Reshaping a nanobody against a YcgL domain protein

The surface covered by this nanobody lay on a YcgL domain-containing protein from Psittacicella. It took in a helix near the end of the chain, where acidic and hydrophobic side chains mingled, and a neighbouring stretch of strands and loops bearing positive charges. All the structures here were computed, and every change in binding is a prediction rather than a measurement.

The target sequence, possibly one domain of the protein, was: MLVSVYVTKDSKFFLYVPFNPKFKNNLELYEDIPTEVKAKFKDGRFIKTINIKEKKLVQISNEEEFNQALANNGFYLFKIDESFVEKQIQQHLKTK

The starting nanobody was: EVQLVESGGGLVQAGGSLRLSCVASGINFSSAILAWYRQPPGNERDWVATITPERTYYADSVKGRFTVSRDNAKNTLYLQMNSLEPEDTATYYCWDNIHDIWGQGTLVTVSS

Predicted structure:
Amino acid sequence: MLVSVYVTKDSKFFLYVPFNPKFKNNLELYEDIPTEVKAKFKDGRFIKTINIKEKKLVQISNEEEFNQALANNGFYLFKIDESFVEKQIQQHLKTK
Amino acid sequence: EVQLVESGGGLVQAGGSLRLSCVASGINFSSAILAWYRQPPGNERDWVATITPERTYYADSVKGRFTVSRDNAKNTLYLQMNSLEPEDTATYYCWDNIHDIWGQGTLVTVSS
Repeated sequence: MLVSVYVTKDSKFFLYVPFNPKFKNNLELYEDIPTEVKAKFKDGRFIKTINIKEKKLVQISNEEEFNQALANNGFYLFKIDESFVEKQIQQHLKTK
Repeated sequence: EVQLVESGGGLVQAGGSLRLSCVASGINFSSAILAWYRQPPGNERDWVATITPERTYYADSVKGRFTVSRDNAKNTLYLQMNSLEPEDTATYYCWDNIHDIWGQGTLVTVSS
């Protein structure tokens, strides 16, 4: 499954969405994403498209939450702050 | 483009010290969230330390011995490693959390 990754201009918020080649990275074409979420990324940037079946998601702090959000809502939005970094570290330690 | 280049690895005797550098390009370094990881021979990659604009975090196995720091003017992340032990032998990588980009790594070998 391919996903596209976007970040806000201040680099604090991240949005993961299912890849759609017809949209050419235009977030406005995603009807399932709330307008207030898309507005947050207006001045942001596209980072990459990744295959989540083939790559370990080191940036994600909770893979179950991520998978459920994509399946149920059609996107996953998170903020990288100190609490998120701490959870991310704990997830990396668990996979030992 | 975002690039991370580690350097400073080498052979050191137990009890010795070594400083690793990671030079970053193509990022806003002062707002970056950066980390050091290490991969011991034949093992999985282990978290060592993380630095945010606000604070630093360390794995229990390195607390008090390793210090992460940065020089924003040089776009360089440092790892000062003191009181090195043979168990610290690994390839050390820097990681840019925001871009999910890794350096190529630098090898540290600690002999007894």

Residues are numbered sequentially along each chain, not by an antibody scheme. Each mutant was built on the best design so far, called the template, and compared with it.

The first mutant had glycine in place of the nanobody's Asn97, in CDR3, and gave a predicted loss. Asn97 had hydrogen bonded to the target's Gln88 and, through its backbone, to Gln59. The mutant could not be placed reliably on the target, perhaps because glycine removed the side chain and loosened the loop.

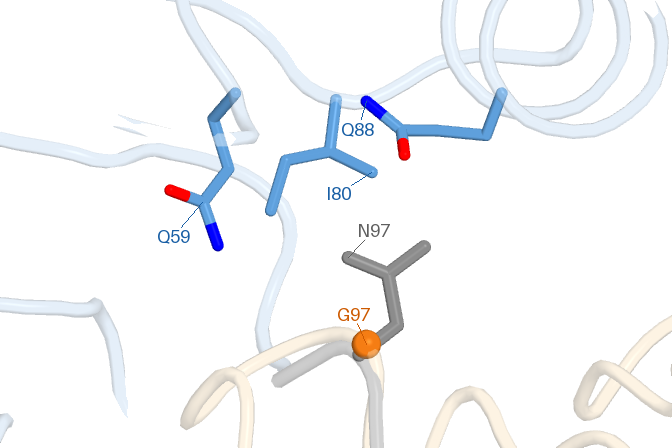
Glycine in place of Asn97, with the old side chain gray, the new residue orange and the target's Gln59, Ile80 and Gln88 blue. Throughout, dashed lines are the polar contacts of just the one model drawn; the text follows the consensus of the predictions, so the two can differ.

Glutamate in place of Ile33, in CDR1, brought a large predicted loss. The isoleucine had rested against the target's Ile80 and Val85. No dependable complex emerged, but burying a charge among such hydrophobic neighbours is usually costly.

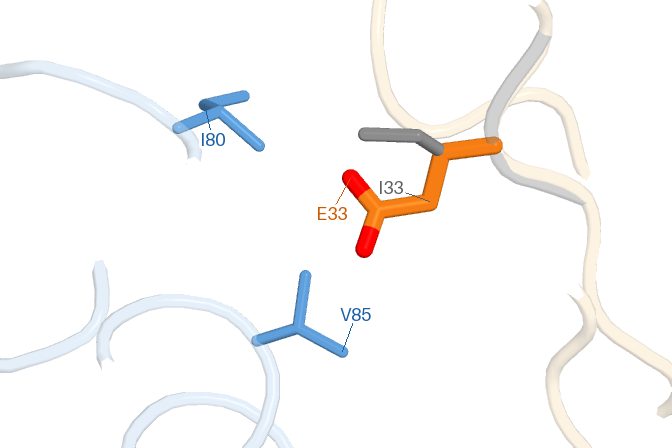
Glutamate in place of Ile33, laid onto the template's pose near the target's Ile80 and Val85.

With phenylalanine in place of Tyr57 in CDR2 and valine in place of Ile98 in CDR3, the nanobody was expected to be a weaker binder. Tyr57 had hydrogen bonded to the target's Glu82 and lain across Val85, Glu86 and Ile89, while Ile98 had touched Ser11 and Phe14. The mutant's position was uncertain, and the missing hydroxyl, the shorter side chain or both could have been responsible.

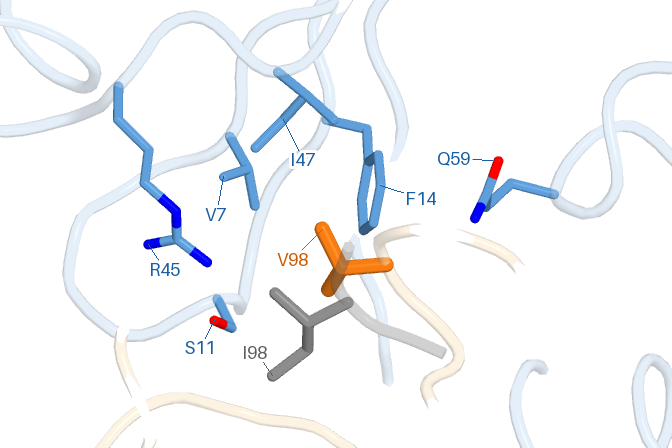
Valine in place of Ile98, with target residues including Val7, Ser11 and Phe14.

Valine in place of Thr52, in CDR2, produced a large predicted loss. The threonine had touched the target's Val85 and hydrogen bonded to Glu82. Valine has nearly the same shape, so the hydroxyl probably mattered, although the model was too uncertain to show this.

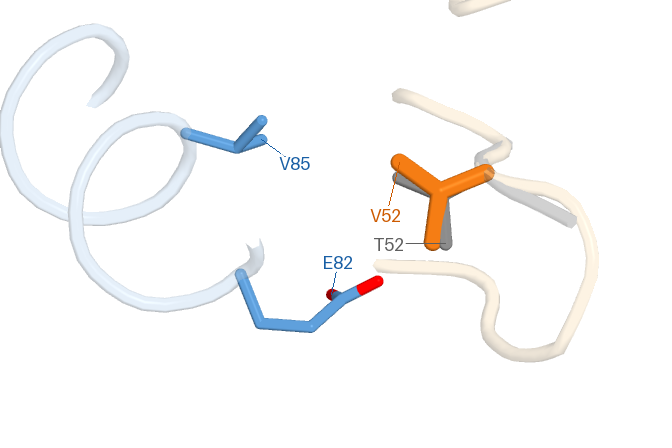
Valine in place of Thr52, laid onto the template's pose beside the target's Glu82 and Val85.

Asparagine in place of Thr52 gave a predicted loss, again without a settled pose. An amide can donate a hydrogen bond, but has a different reach and no methyl group. The site seemed to suit threonine's combination of polarity and compact shape.

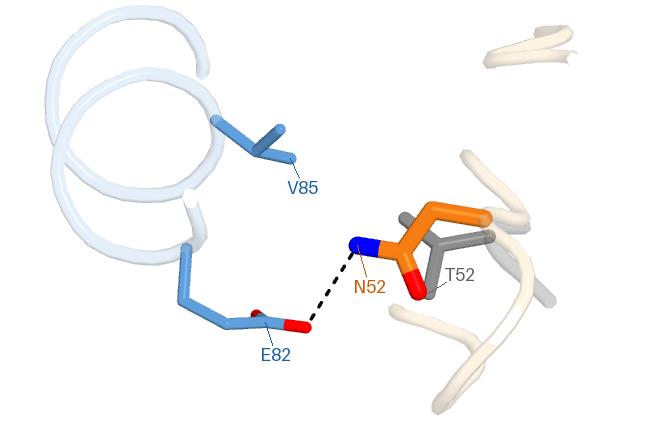
Asparagine in place of Thr52, with the target's Glu82 and Val85.

The mutant with leucine in place of Tyr57 was expected to be a much weaker binder. Its contacts could not be trusted, but leucine offers neither the hydroxyl that had reached the target's Glu82 nor the broad face that had covered the helix.

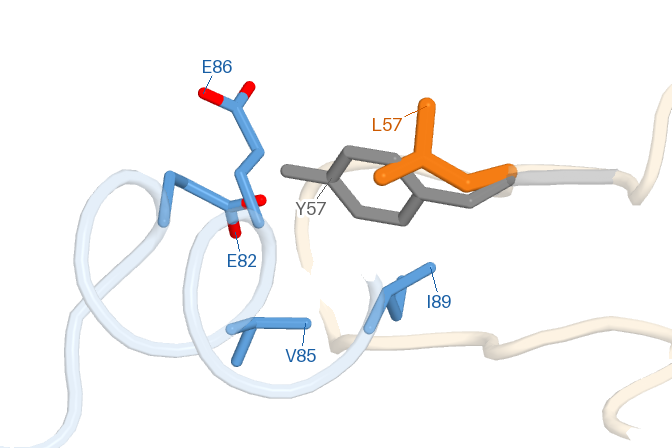
Leucine in place of Tyr57, laid onto the template's pose by the target's Glu82, Val85, Glu86 and Ile89.

Tryptophan in place of Tyr57 left predicted binding about the same. The new ring lay against the target's Glu82, Val85, Glu86 and Ile89 without the hydrogen bond, suggesting that a large, flat side chain could make up for it. The template was kept.

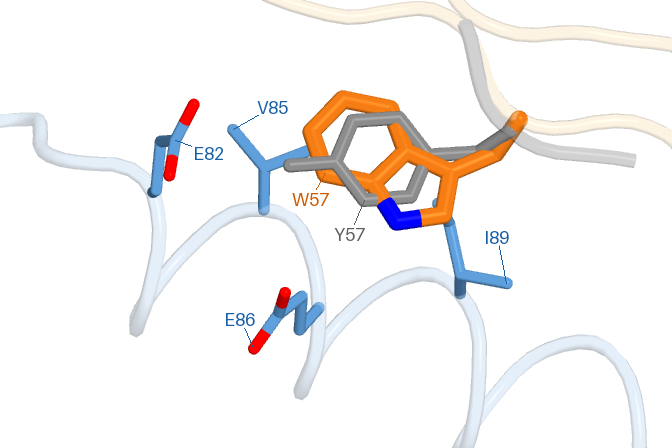
Tryptophan in place of Tyr57, with the target's Glu82, Val85, Glu86 and Ile89.

Asparagine in place of Glu54 and lysine in place of Tyr57, both in CDR2, led to a large predicted loss. Glu54 had sat close to the like charge of the target's Glu82, so both mutations looked sensible by charge alone. Losing the ring may have outweighed that, but no reliable pose was found and the effects could not be separated.

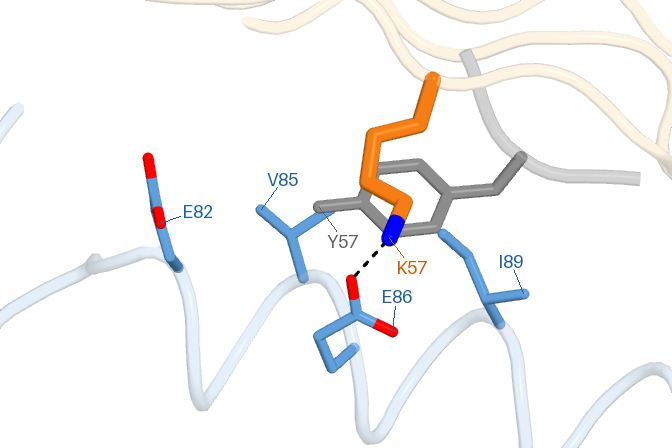
Lysine in place of Tyr57, with the target's Glu82, Val85, Glu86 and Ile89.

Phenylalanine in place of Asn28, in CDR1, brought a large predicted gain. The asparagine had made no consistent contact, whereas the ring settled against the target's Lys9, Gly44 and Arg45. Lysine and arginine have long hydrocarbon stems, which probably gave it a good surface to lie on. Elsewhere, the nanobody's Ile98 reached the target's Val7, Glu54 escaped the repulsion from Glu82, and Tyr57 lost its hydrogen bond. This mutant became the template.

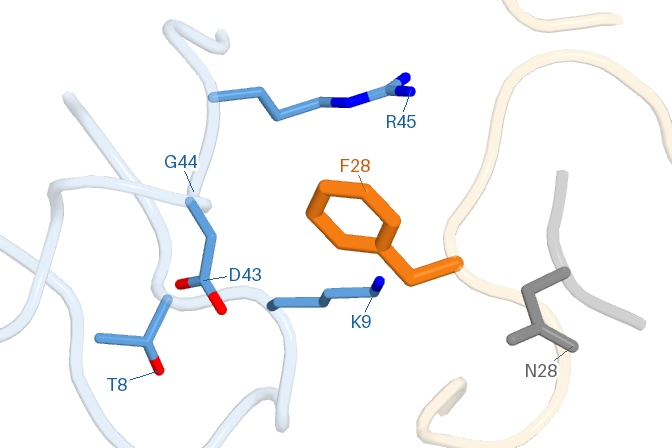
Phenylalanine in place of Asn28, with target residues including Lys9, Gly44 and Arg45.

Aspartate in place of His99, in CDR3, gave a large predicted loss. The histidine had been touching the target's Ile47, and the aspartate formed a salt bridge with Lys48 instead. However, the whole nanobody shifted and Phe28 left the target's Lys9 and Gly44, which may have cost more than the salt bridge supplied.

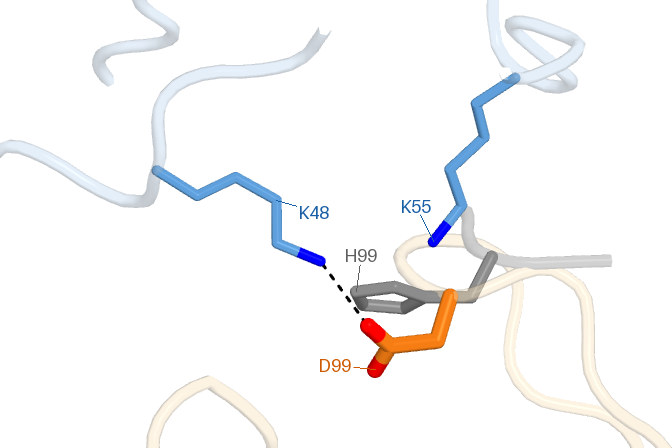
Aspartate in place of His99, with the template laid onto the new pose near the target's Lys48 and Lys55.

Combining aspartate in place of Phe28 with valine in place of Ile98 was expected to make a much weaker binder. The pose was unresolved. The pair removed the ring from the target's Lys9 and Arg45 and shortened the side chain against Val7 and Phe14, so lost hydrophobic contact at either site was a plausible cause.

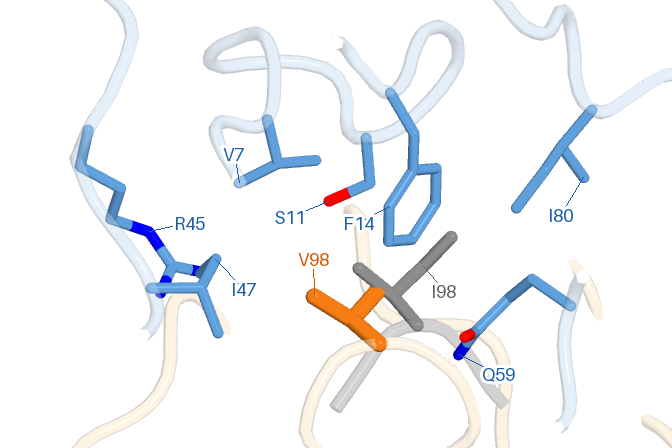
Valine in place of Ile98, with target residues including Val7, Ser11 and Phe14.

Leucine in place of Asn97, together with aspartate in place of His99, yielded a predicted gain. The leucine retained the template's contact with the target's Phe84 and added Gln88. The aspartate traded histidine's contact with Ile47 for a salt bridge to Arg45 and a backbone hydrogen bond to Lys48, while Phe28 stayed in place. Since Asp99 alone had fared badly, leucine may have helped seat the loop, though it was never tried by itself. Both mutations entered the template.

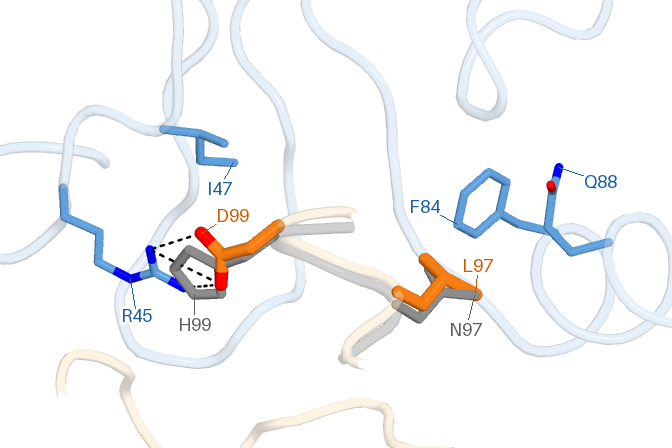
Leucine in place of Asn97 and aspartate in place of His99, with the target's Arg45, Ile47, Phe84 and Gln88.

A mutant carrying aspartate in place of Ser31, in CDR1, and glutamate in place of Asp99 showed a large predicted loss. Ser31 had hydrogen bonded to the target's Ser11 and the backbone of Lys9. Asp31 lost those bonds and sat against the like charge of Asp10, and Phe28 came away from Thr8 and Lys9. Glu99 preserved the salt bridge to Arg45, making position 31 the likelier culprit, though neither mutation was isolated.

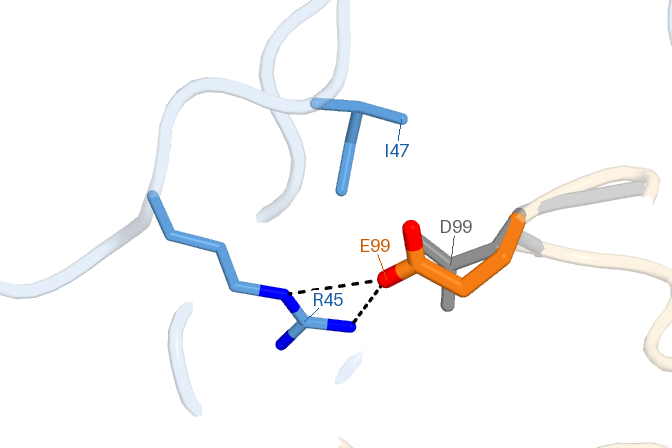
Glutamate in place of Asp99, with the target's Arg45 and Ile47.

With phenylalanine in place of Tyr57 and tyrosine in place of Trp95, in CDR3, the design was expected to be a stronger binder. Trp95 had no stable contact in this template, whereas Tyr95 met the target's His92 with both its ring and a hydrogen bond. Phe57 touched Glu82, giving up tyrosine's contacts with Val85, Glu86 and Ile89. The nanobody also gained contacts from Asp100 to Lys48 and from framework Trp102 to His92. The added grip around His92 may explain the result, but credit belonged to the pair, which was carried forward.

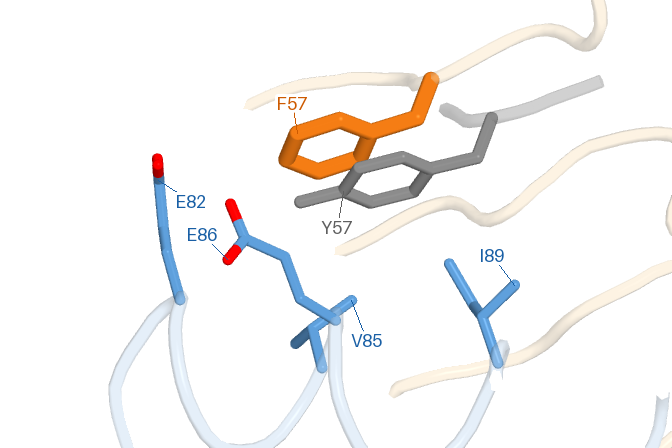
Phenylalanine in place of Tyr57, with the target's Glu82, Val85, Glu86 and Ile89.

Lysine in place of Glu54 and arginine in place of Phe57 made no appreciable difference to predicted binding. Glu54 had by now formed a salt bridge with the target's Lys12, which lysine gave up. Arg57 exchanged the ring's contact with Glu82 for a salt bridge to Glu86. The changes may have cancelled out, and the template stayed as it was.

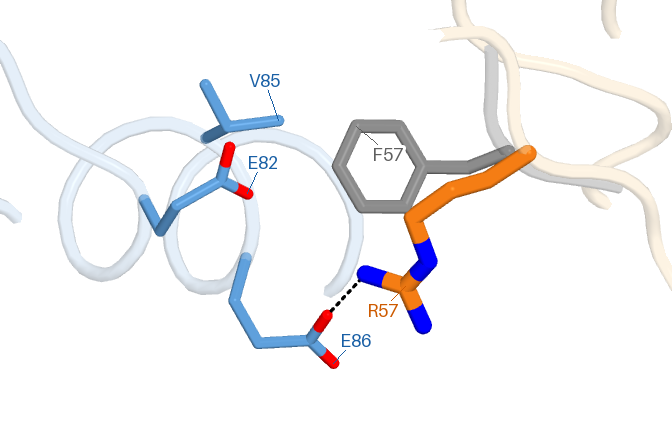
Arginine in place of Phe57, with the target's Glu82, Val85 and Glu86.

Arginine in place of Ile27 and alanine in place of Ser31, both in CDR1, resulted in a predicted loss. Ile27 had leaned on the target's Arg45, while the like-charged Arg27 found no lasting partner. Ala31 kept a backbone hydrogen bond to the target's Ser11 but lost those made by serine's hydroxyl. Either mutation could have contributed.

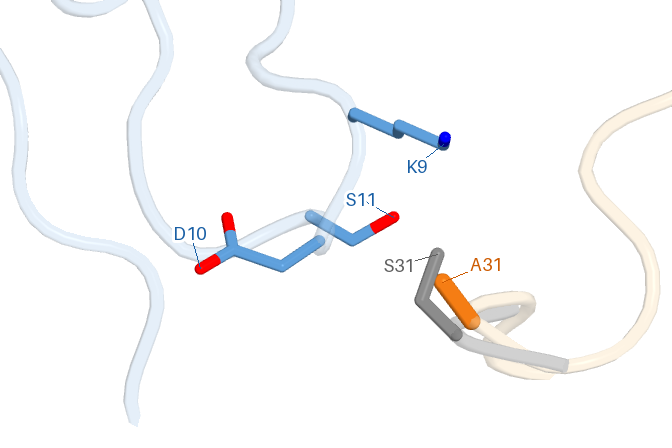
Alanine in place of Ser31, with the target's Lys9, Asp10 and Ser11.

The best design overall carried the mutations to Phe28, Phe57, Tyr95, Leu97 and Asp99. It had a confidently modelled interface and was expected to be a much stronger binder than the starting nanobody.

Its sequence was: EVQLVESGGGLVQAGGSLRLSCVASGIFFSSAILAWYRQPPGNERDWVATITPERTFYADSVKGRFTVSRDNAKNTLYLQMNSLEPEDTATYYCYDLIDDIWGQGTLVTVSS

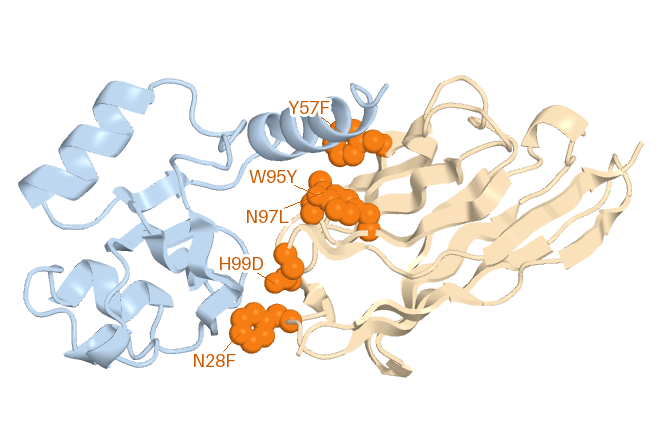
The final complex, with the target pale blue, the nanobody pale orange and side chains differing from the start as orange spheres.

Against the target's strands and loops, the predictions favored an aromatic ring at nanobody position 28, lying on Lys9, Gly44 and Arg45, the clearest single improvement. They also favored keeping Ile27 beside Arg45, a small hydroxyl at 31 for the loop around Ser11, and Ile98 against Val7 and Phe14, although changes at these positions were only tried in pairs. Acids at 99 and 100 complemented Arg45, Lys48 and Lys55, but Asp99 was favored only alongside Leu97.

Along the target's helix, the predictions favored hydrophobic side chains at 33 and 97 near Val85, and Tyr95 at His92, paired with Phe57. Position 57 tolerated aromatic rings, or arginine in company with Lys54, and threonine was preferred at 52 on the starting template. The choices to avoid were glycine at 97, leucine at 57, an acid at 33 and probably at 28 or 31, and any salt bridge gained at the price of dislodging Phe28.